Client: My target is a TfoX/Sxy family regulator of competence genes from Pseudomonadota. The site mixes aromatic rings with charged side chains, so how can a nanobody cover the greasy parts while accommodating the charges?

The target is: MSVVSARELALDFAERIKTLGAISVSRFFGGAGLVVAGVQFGFVMKGSLYLRVNDKTRPNFEALGAAPFTYAGRTDKVTVATYYEAPCDVVDDPDELGRWANEAHCAALAARQRSRSAKRG

The starting nanobody is: QVQLQESGGGLVQAGGSLRLSCAASGTTFSISDMGWYRQAPGKERELVAGINTIGTAIYADSVKSRFTISRDNAKNTVYLQMNSLKPEDTAVYYCAALDRYGDGPSYWGQGTQVTVSS

Consultant: Initially, binder Ile58 lies against target Phe28, Phe29, Val80 and Tyr83, while binder Asp33 pairs with target Arg27. Numbering is sequential along each chain, not an antibody scheme. All structures and binding effects here are computed, with no experimental test.

Client: What does Y59V in CDR2 do?

Consultant: It is predicted to be beneficial and becomes the current lead. Both tyrosine and valine only graze target Thr79 and Val80, so the contacts leave the gain unexplained.

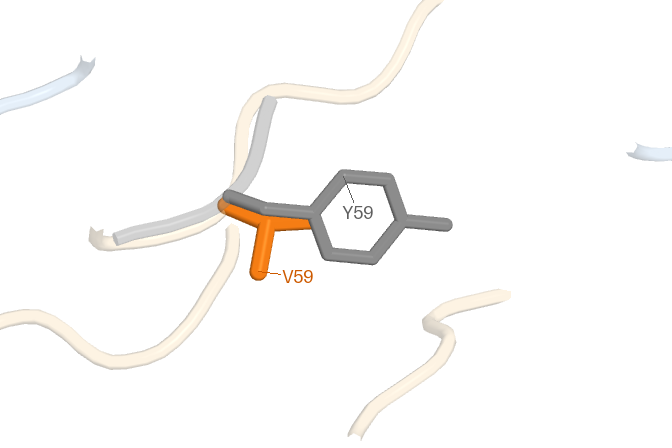
Y59V, with no target residue near enough to draw; close-ups show old side chains gray, new ones orange and target residues blue. Here and below, any dashes link polar atoms that lie close in one sampled model; the description keeps to bonds found in a majority of the models.

Client: And I31L/I51L, in CDR1 and CDR2?

Consultant: The calculation strongly disfavors it, and no reliable complex emerges. Binder Ile31 had a backbone hydrogen bond to target Arg27, while binder Ile51 hardly met the target. Altered branching might disturb either loop.

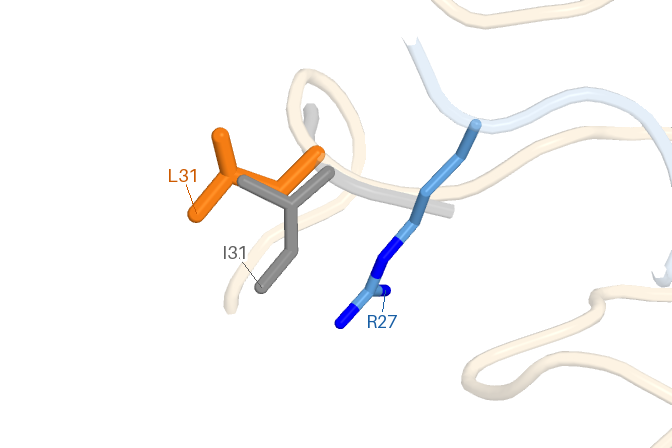
I31L beside target Arg27.

Client: What about A57S in CDR2?

Consultant: It is predicted to be neutral and is not kept. Either small side chain merely skims target Tyr83.

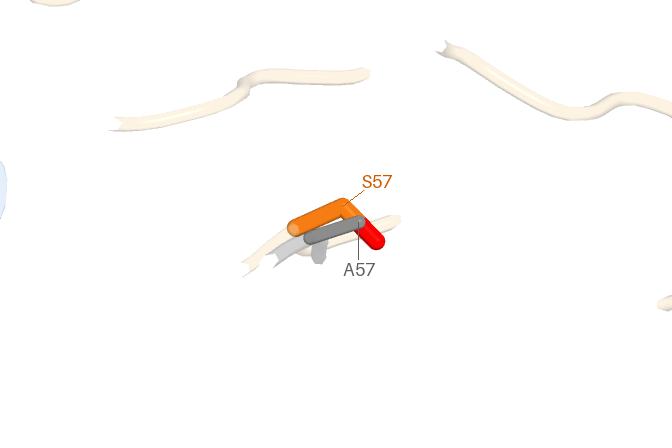
A57S, with no target residue near enough to draw.

Client: How does N52G/R100E/Y101R, spanning CDR2 and CDR3, fare?

Consultant: It is strongly favored and becomes the current lead. Glycine gives up a hydrogen bond to the backbone of target Arg27, and binder position 101 leaves target Gly30. However, binder Glu100 now rests against Arg27, plausibly suiting its positive charge better than arginine does. In the framework, Tyr37 gains packing with target Tyr71 and Thr75, and Arg45 a backbone hydrogen bond with target Asp76. No single substitution can take the credit.

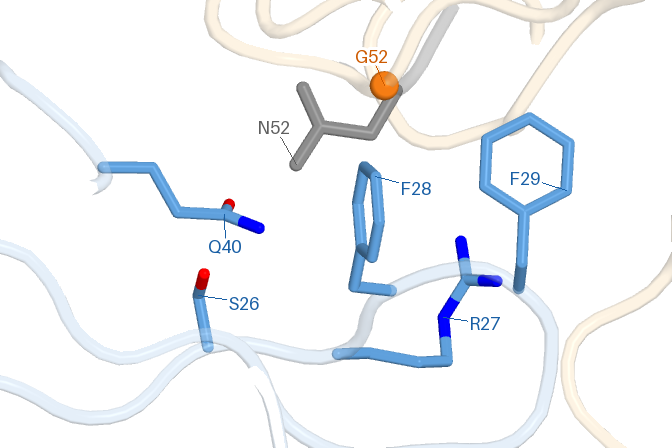
N52G among target Arg27, Phe28, Phe29 and Gln40.

Client: What happens with V59I/L98R?

Consultant: This mutant underperforms badly in silico and cannot be placed reliably. Leu98 in CDR3 lay against target Phe29, where a charged replacement may be unwelcome, though its effect is not isolated.

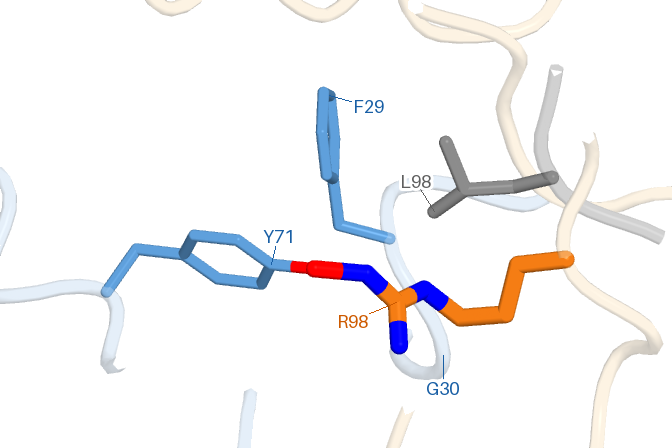
L98R near target Phe29, Gly30 and Tyr71.

Client: And D33F/M34Y/S106Y, in CDR1 and CDR3?

Consultant: It is predicted to be highly deleterious, leaving the binding mode uncertain. Phenylalanine cannot reproduce binder Asp33's salt bridge to target Arg27 or its hydrogen bond to the target's Phe29 backbone. That is a plausible cause, since the other replaced residues make little contact.

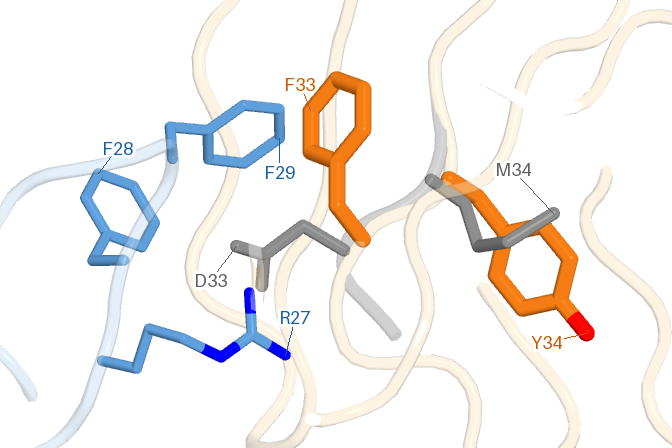
D33F/M34Y overlaid on the earlier pose, with target Arg27, Phe28 and Phe29.

Client: What about I31G/D33E/G102K, in the same loops?

Consultant: It is strongly disfavored. Binder Glu33 keeps aspartate's polar interactions, but Gly31 loses the backbone bond to target Arg27, and binder Lys102 finds no lasting partner. Some framework packing also disappears. Glycine may loosen CDR1, or the longer acid may shift the fit.

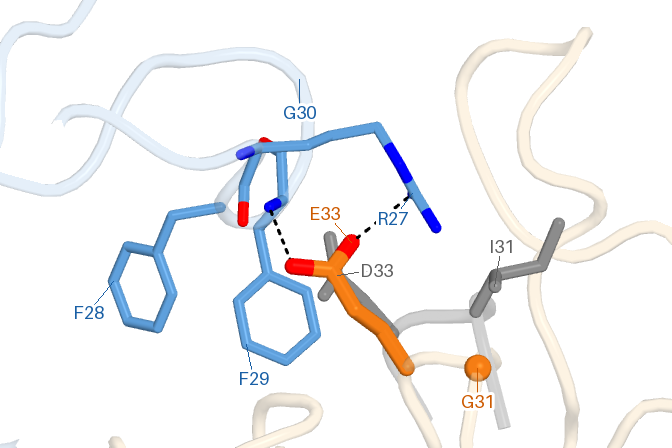
I31G/D33E beside target Arg27, Phe28, Phe29 and Gly30.

Client: What does I54D in CDR2 do?

Consultant: The predicted loss is large, with no dependable complex. Isoleucine covered target Val35, and a carboxylate probably pays heavily for shedding water against that hydrocarbon.

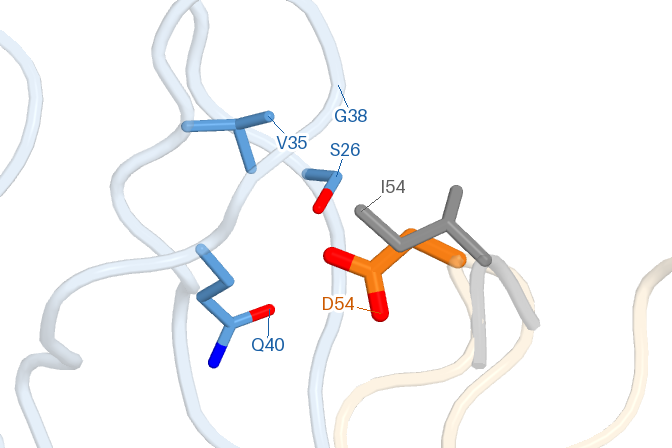
I54D overlaid on the earlier pose, near target Val35, Gly38 and Gln40.

Client: And M34Y/G104K?

Consultant: It comes out neutral in the calculation and is not retained. Tyr34 in CDR1, like methionine, only brushes target Phe29, while Lys104 in CDR3 makes no persistent contact.

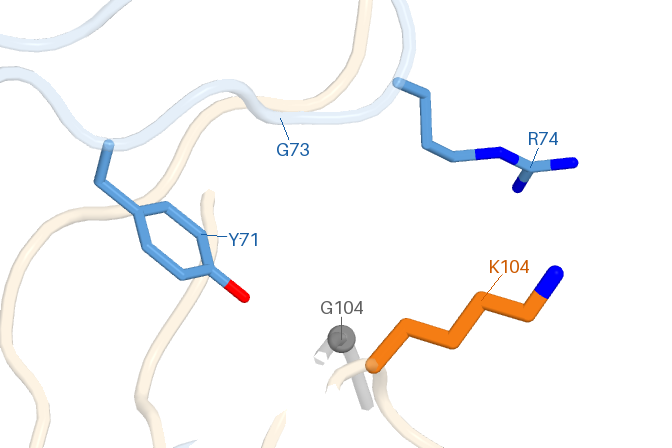
G104K near target Tyr71, Gly73 and Arg74.

Client: How about S32G/E100S/D103E?

Consultant: It underperforms severely in silico, without a trustworthy placement. In the current lead, binder Glu100 meets target Arg27, and binder Asp103 forms a salt bridge with target Lys46. Removing one acid and lengthening the other may spoil that arrangement, and glycine in CDR1 could contribute.

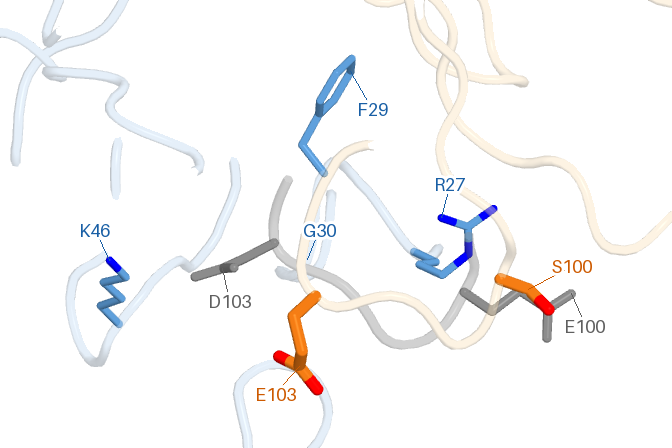
E100S/D103E overlaid on the earlier pose, with target Arg27 and Lys46.

Client: What comes of T56Y/S106Q?

Consultant: The calculation heavily disfavors it and gives no convincing complex. Thr56 in CDR2 fits against target Phe28 and hydrogen-bonds to target Gln40, a spot where tyrosine may be too bulky. Binder Ser106 scarcely reaches target Arg74, but its replacement could also matter.

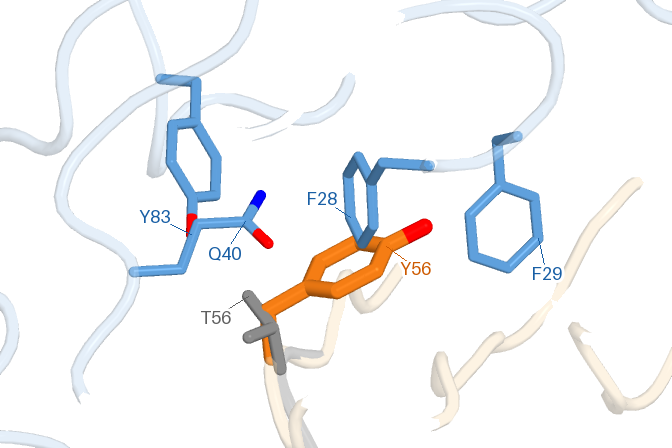
T56Y overlaid on the earlier pose, among target Phe28, Gln40 and Tyr83.

Client: And V59Q/S106Y?

Consultant: This pair is predicted to be very deleterious. Binder Gln59 stays marginal to the interface, and Tyr106 has no stable target partner. Further away, binder Tyr37 loses its packing with target Tyr71 and Thr75, suggesting an indirect effect.

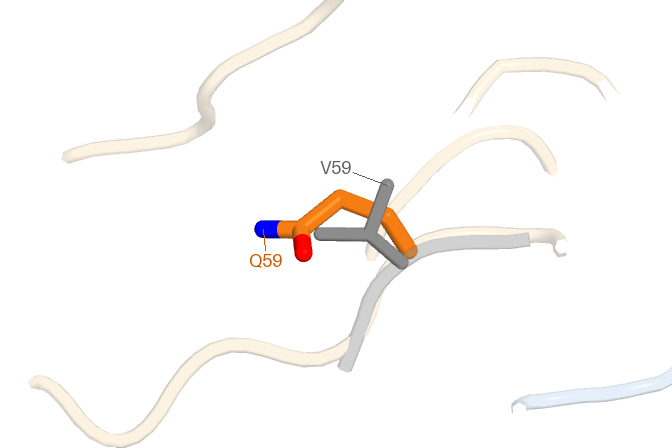
V59Q, with no target residue near enough to draw.

Client: What about M34L/T56V?

Consultant: It is strongly disfavored, with no reliable docking geometry. Valine resembles threonine in shape but lacks the hydroxyl to bond with target Gln40. That may explain the loss, although M34L cannot be excluded.

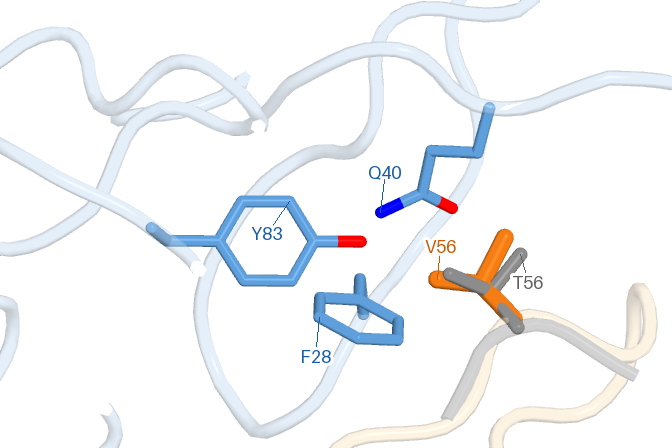
T56V overlaid on the earlier pose, with target Phe28, Gln40 and Tyr83.

Client: How does L98Y fare?

Consultant: The prediction is neutral, so leucine stays. Tyrosine also lies against target Phe29, suggesting that a ring can serve here, though some framework packing is lost.

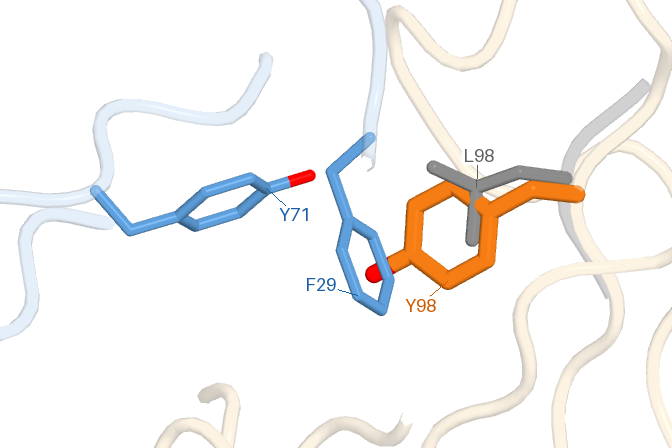
L98Y beside target Phe29 and Tyr71.

Client: And G50D/E100Y/S106V?

Consultant: It underperforms by a wide margin in silico, and its placement is unresolved. Binder Asp50 would add bulk and charge near target Phe29, while E100Y removes the acid beside target Arg27. Any of the three substitutions could be responsible.

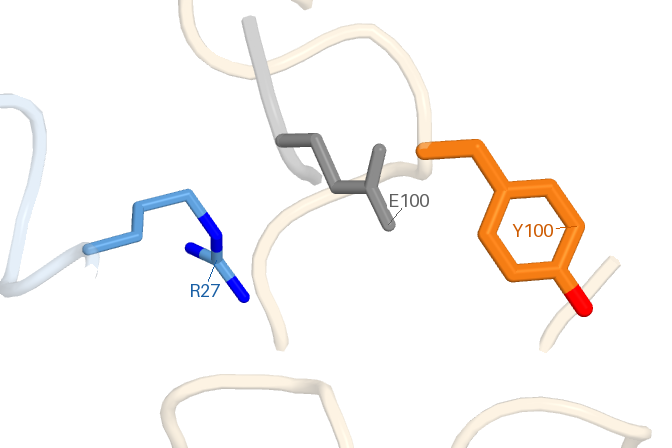
E100Y overlaid on the earlier pose, beside target Arg27.

Client: What happens with I58L/V59Y/E100R?

Consultant: The calculation strongly disfavors it. Leu58 in CDR2 keeps target Val80 but loses Phe28 and Tyr83, and binder Tyr37 loses its hold on target Tyr71. The other substitutions restore starting residues, and binder Arg100 may be repelled by target Arg27.

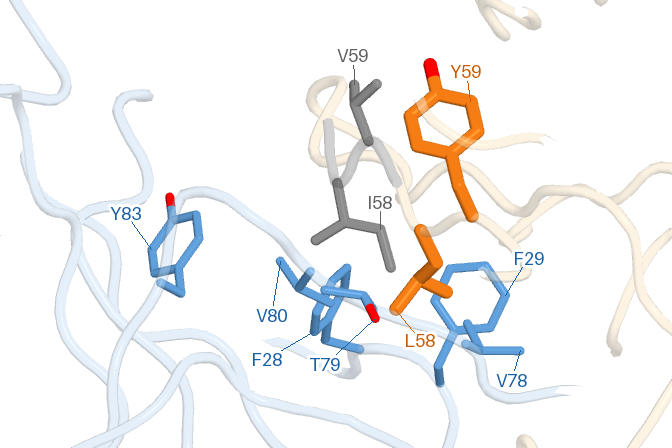
I58L/V59Y near target Phe28, Thr79, Val80 and Tyr83.

Client: What about I58L/G104E?

Consultant: This mutant outperforms the current lead in silico and replaces it. Binder Leu58 keeps isoleucine's contacts with target Phe28, Val80 and Tyr83, and adds Phe29 and Phe43. Binder Glu104 forms a salt bridge with target Arg74, which glycine hardly reached. Both may help, though leucine's fit seems to depend on the accompanying substitutions.

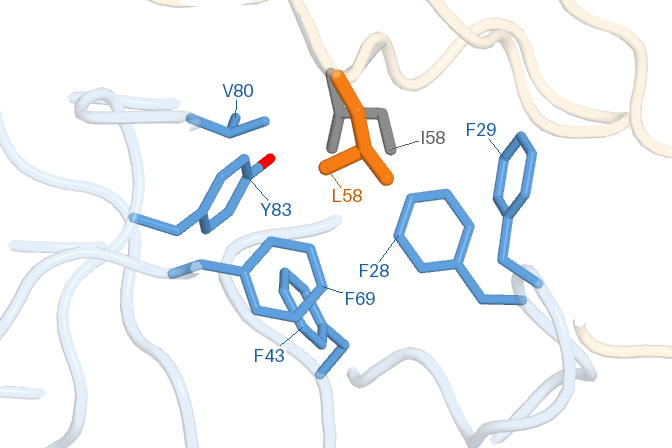
I58L among target Phe28, Phe29, Phe43, Val80 and Tyr83.

Client: And I31R/D103T?

Consultant: It is predicted to be neutral and is not adopted. Backbone hydrogen bonds to target Arg27 and Tyr71 disappear, while binder Thr103 settles against target Gly30. Neither bond appears indispensable.

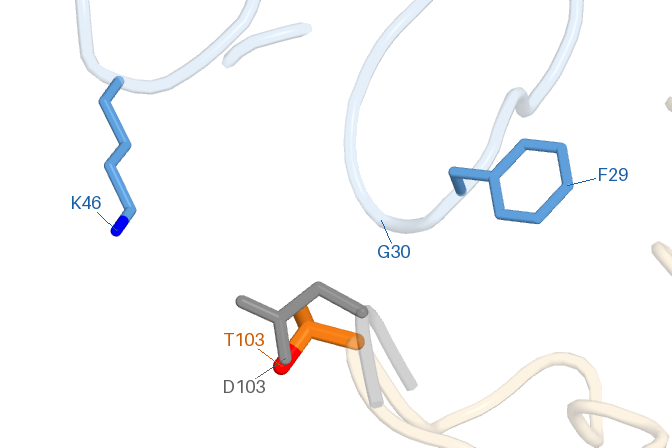
D103T near target Phe29, Gly30 and Lys46.

Client: Which design is best overall?

Consultant: The one carrying N52G/I58L/Y59V/R100E/Y101R/G104E, which is strongly favored over the start and has a confidently modeled interface.

Its sequence is: QVQLQESGGGLVQAGGSLRLSCAASGTTFSISDMGWYRQAPGKERELVAGIGTIGTALVADSVKSRFTISRDNAKNTVYLQMNSLKPEDTAVYYCAALDERGDEPSYWGQGTQVTVSS

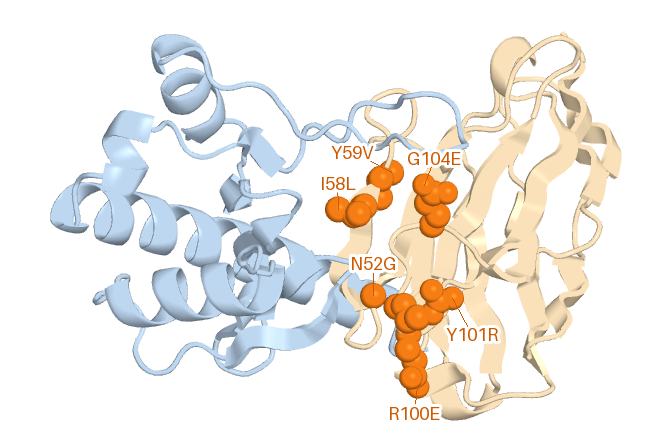
The final complex, with the target pale blue, the binder pale orange and side chains that differ from the start as orange spheres.

Client: So what does this target want from a binder?

Consultant: The predictions favor a hydrophobic center: binder Leu58 in the target's aromatic cluster, Ile54 against target Val35, and leucine or tyrosine at binder position 98 against target Phe29. Around it, they favor short polar side chains, with binder Asp33 bonding to the target's Phe29 backbone and binder Thr56 to target Gln40. Acids at binder positions 100 and 104 appear to suit target Arg27 and Arg74. The framework contributes too, with Tyr37 and Leu47 against target Tyr71, and the backbones of binder Arg45 and Asp61 bonding to target Asp76 and Thr79.

They argue against aspartate at binder position 54. More tentatively, because these substitutions come in combinations, they discourage charge at 50 or 98, larger residues at 33, bulk or a missing hydroxyl at 56, and removing the acid at 100.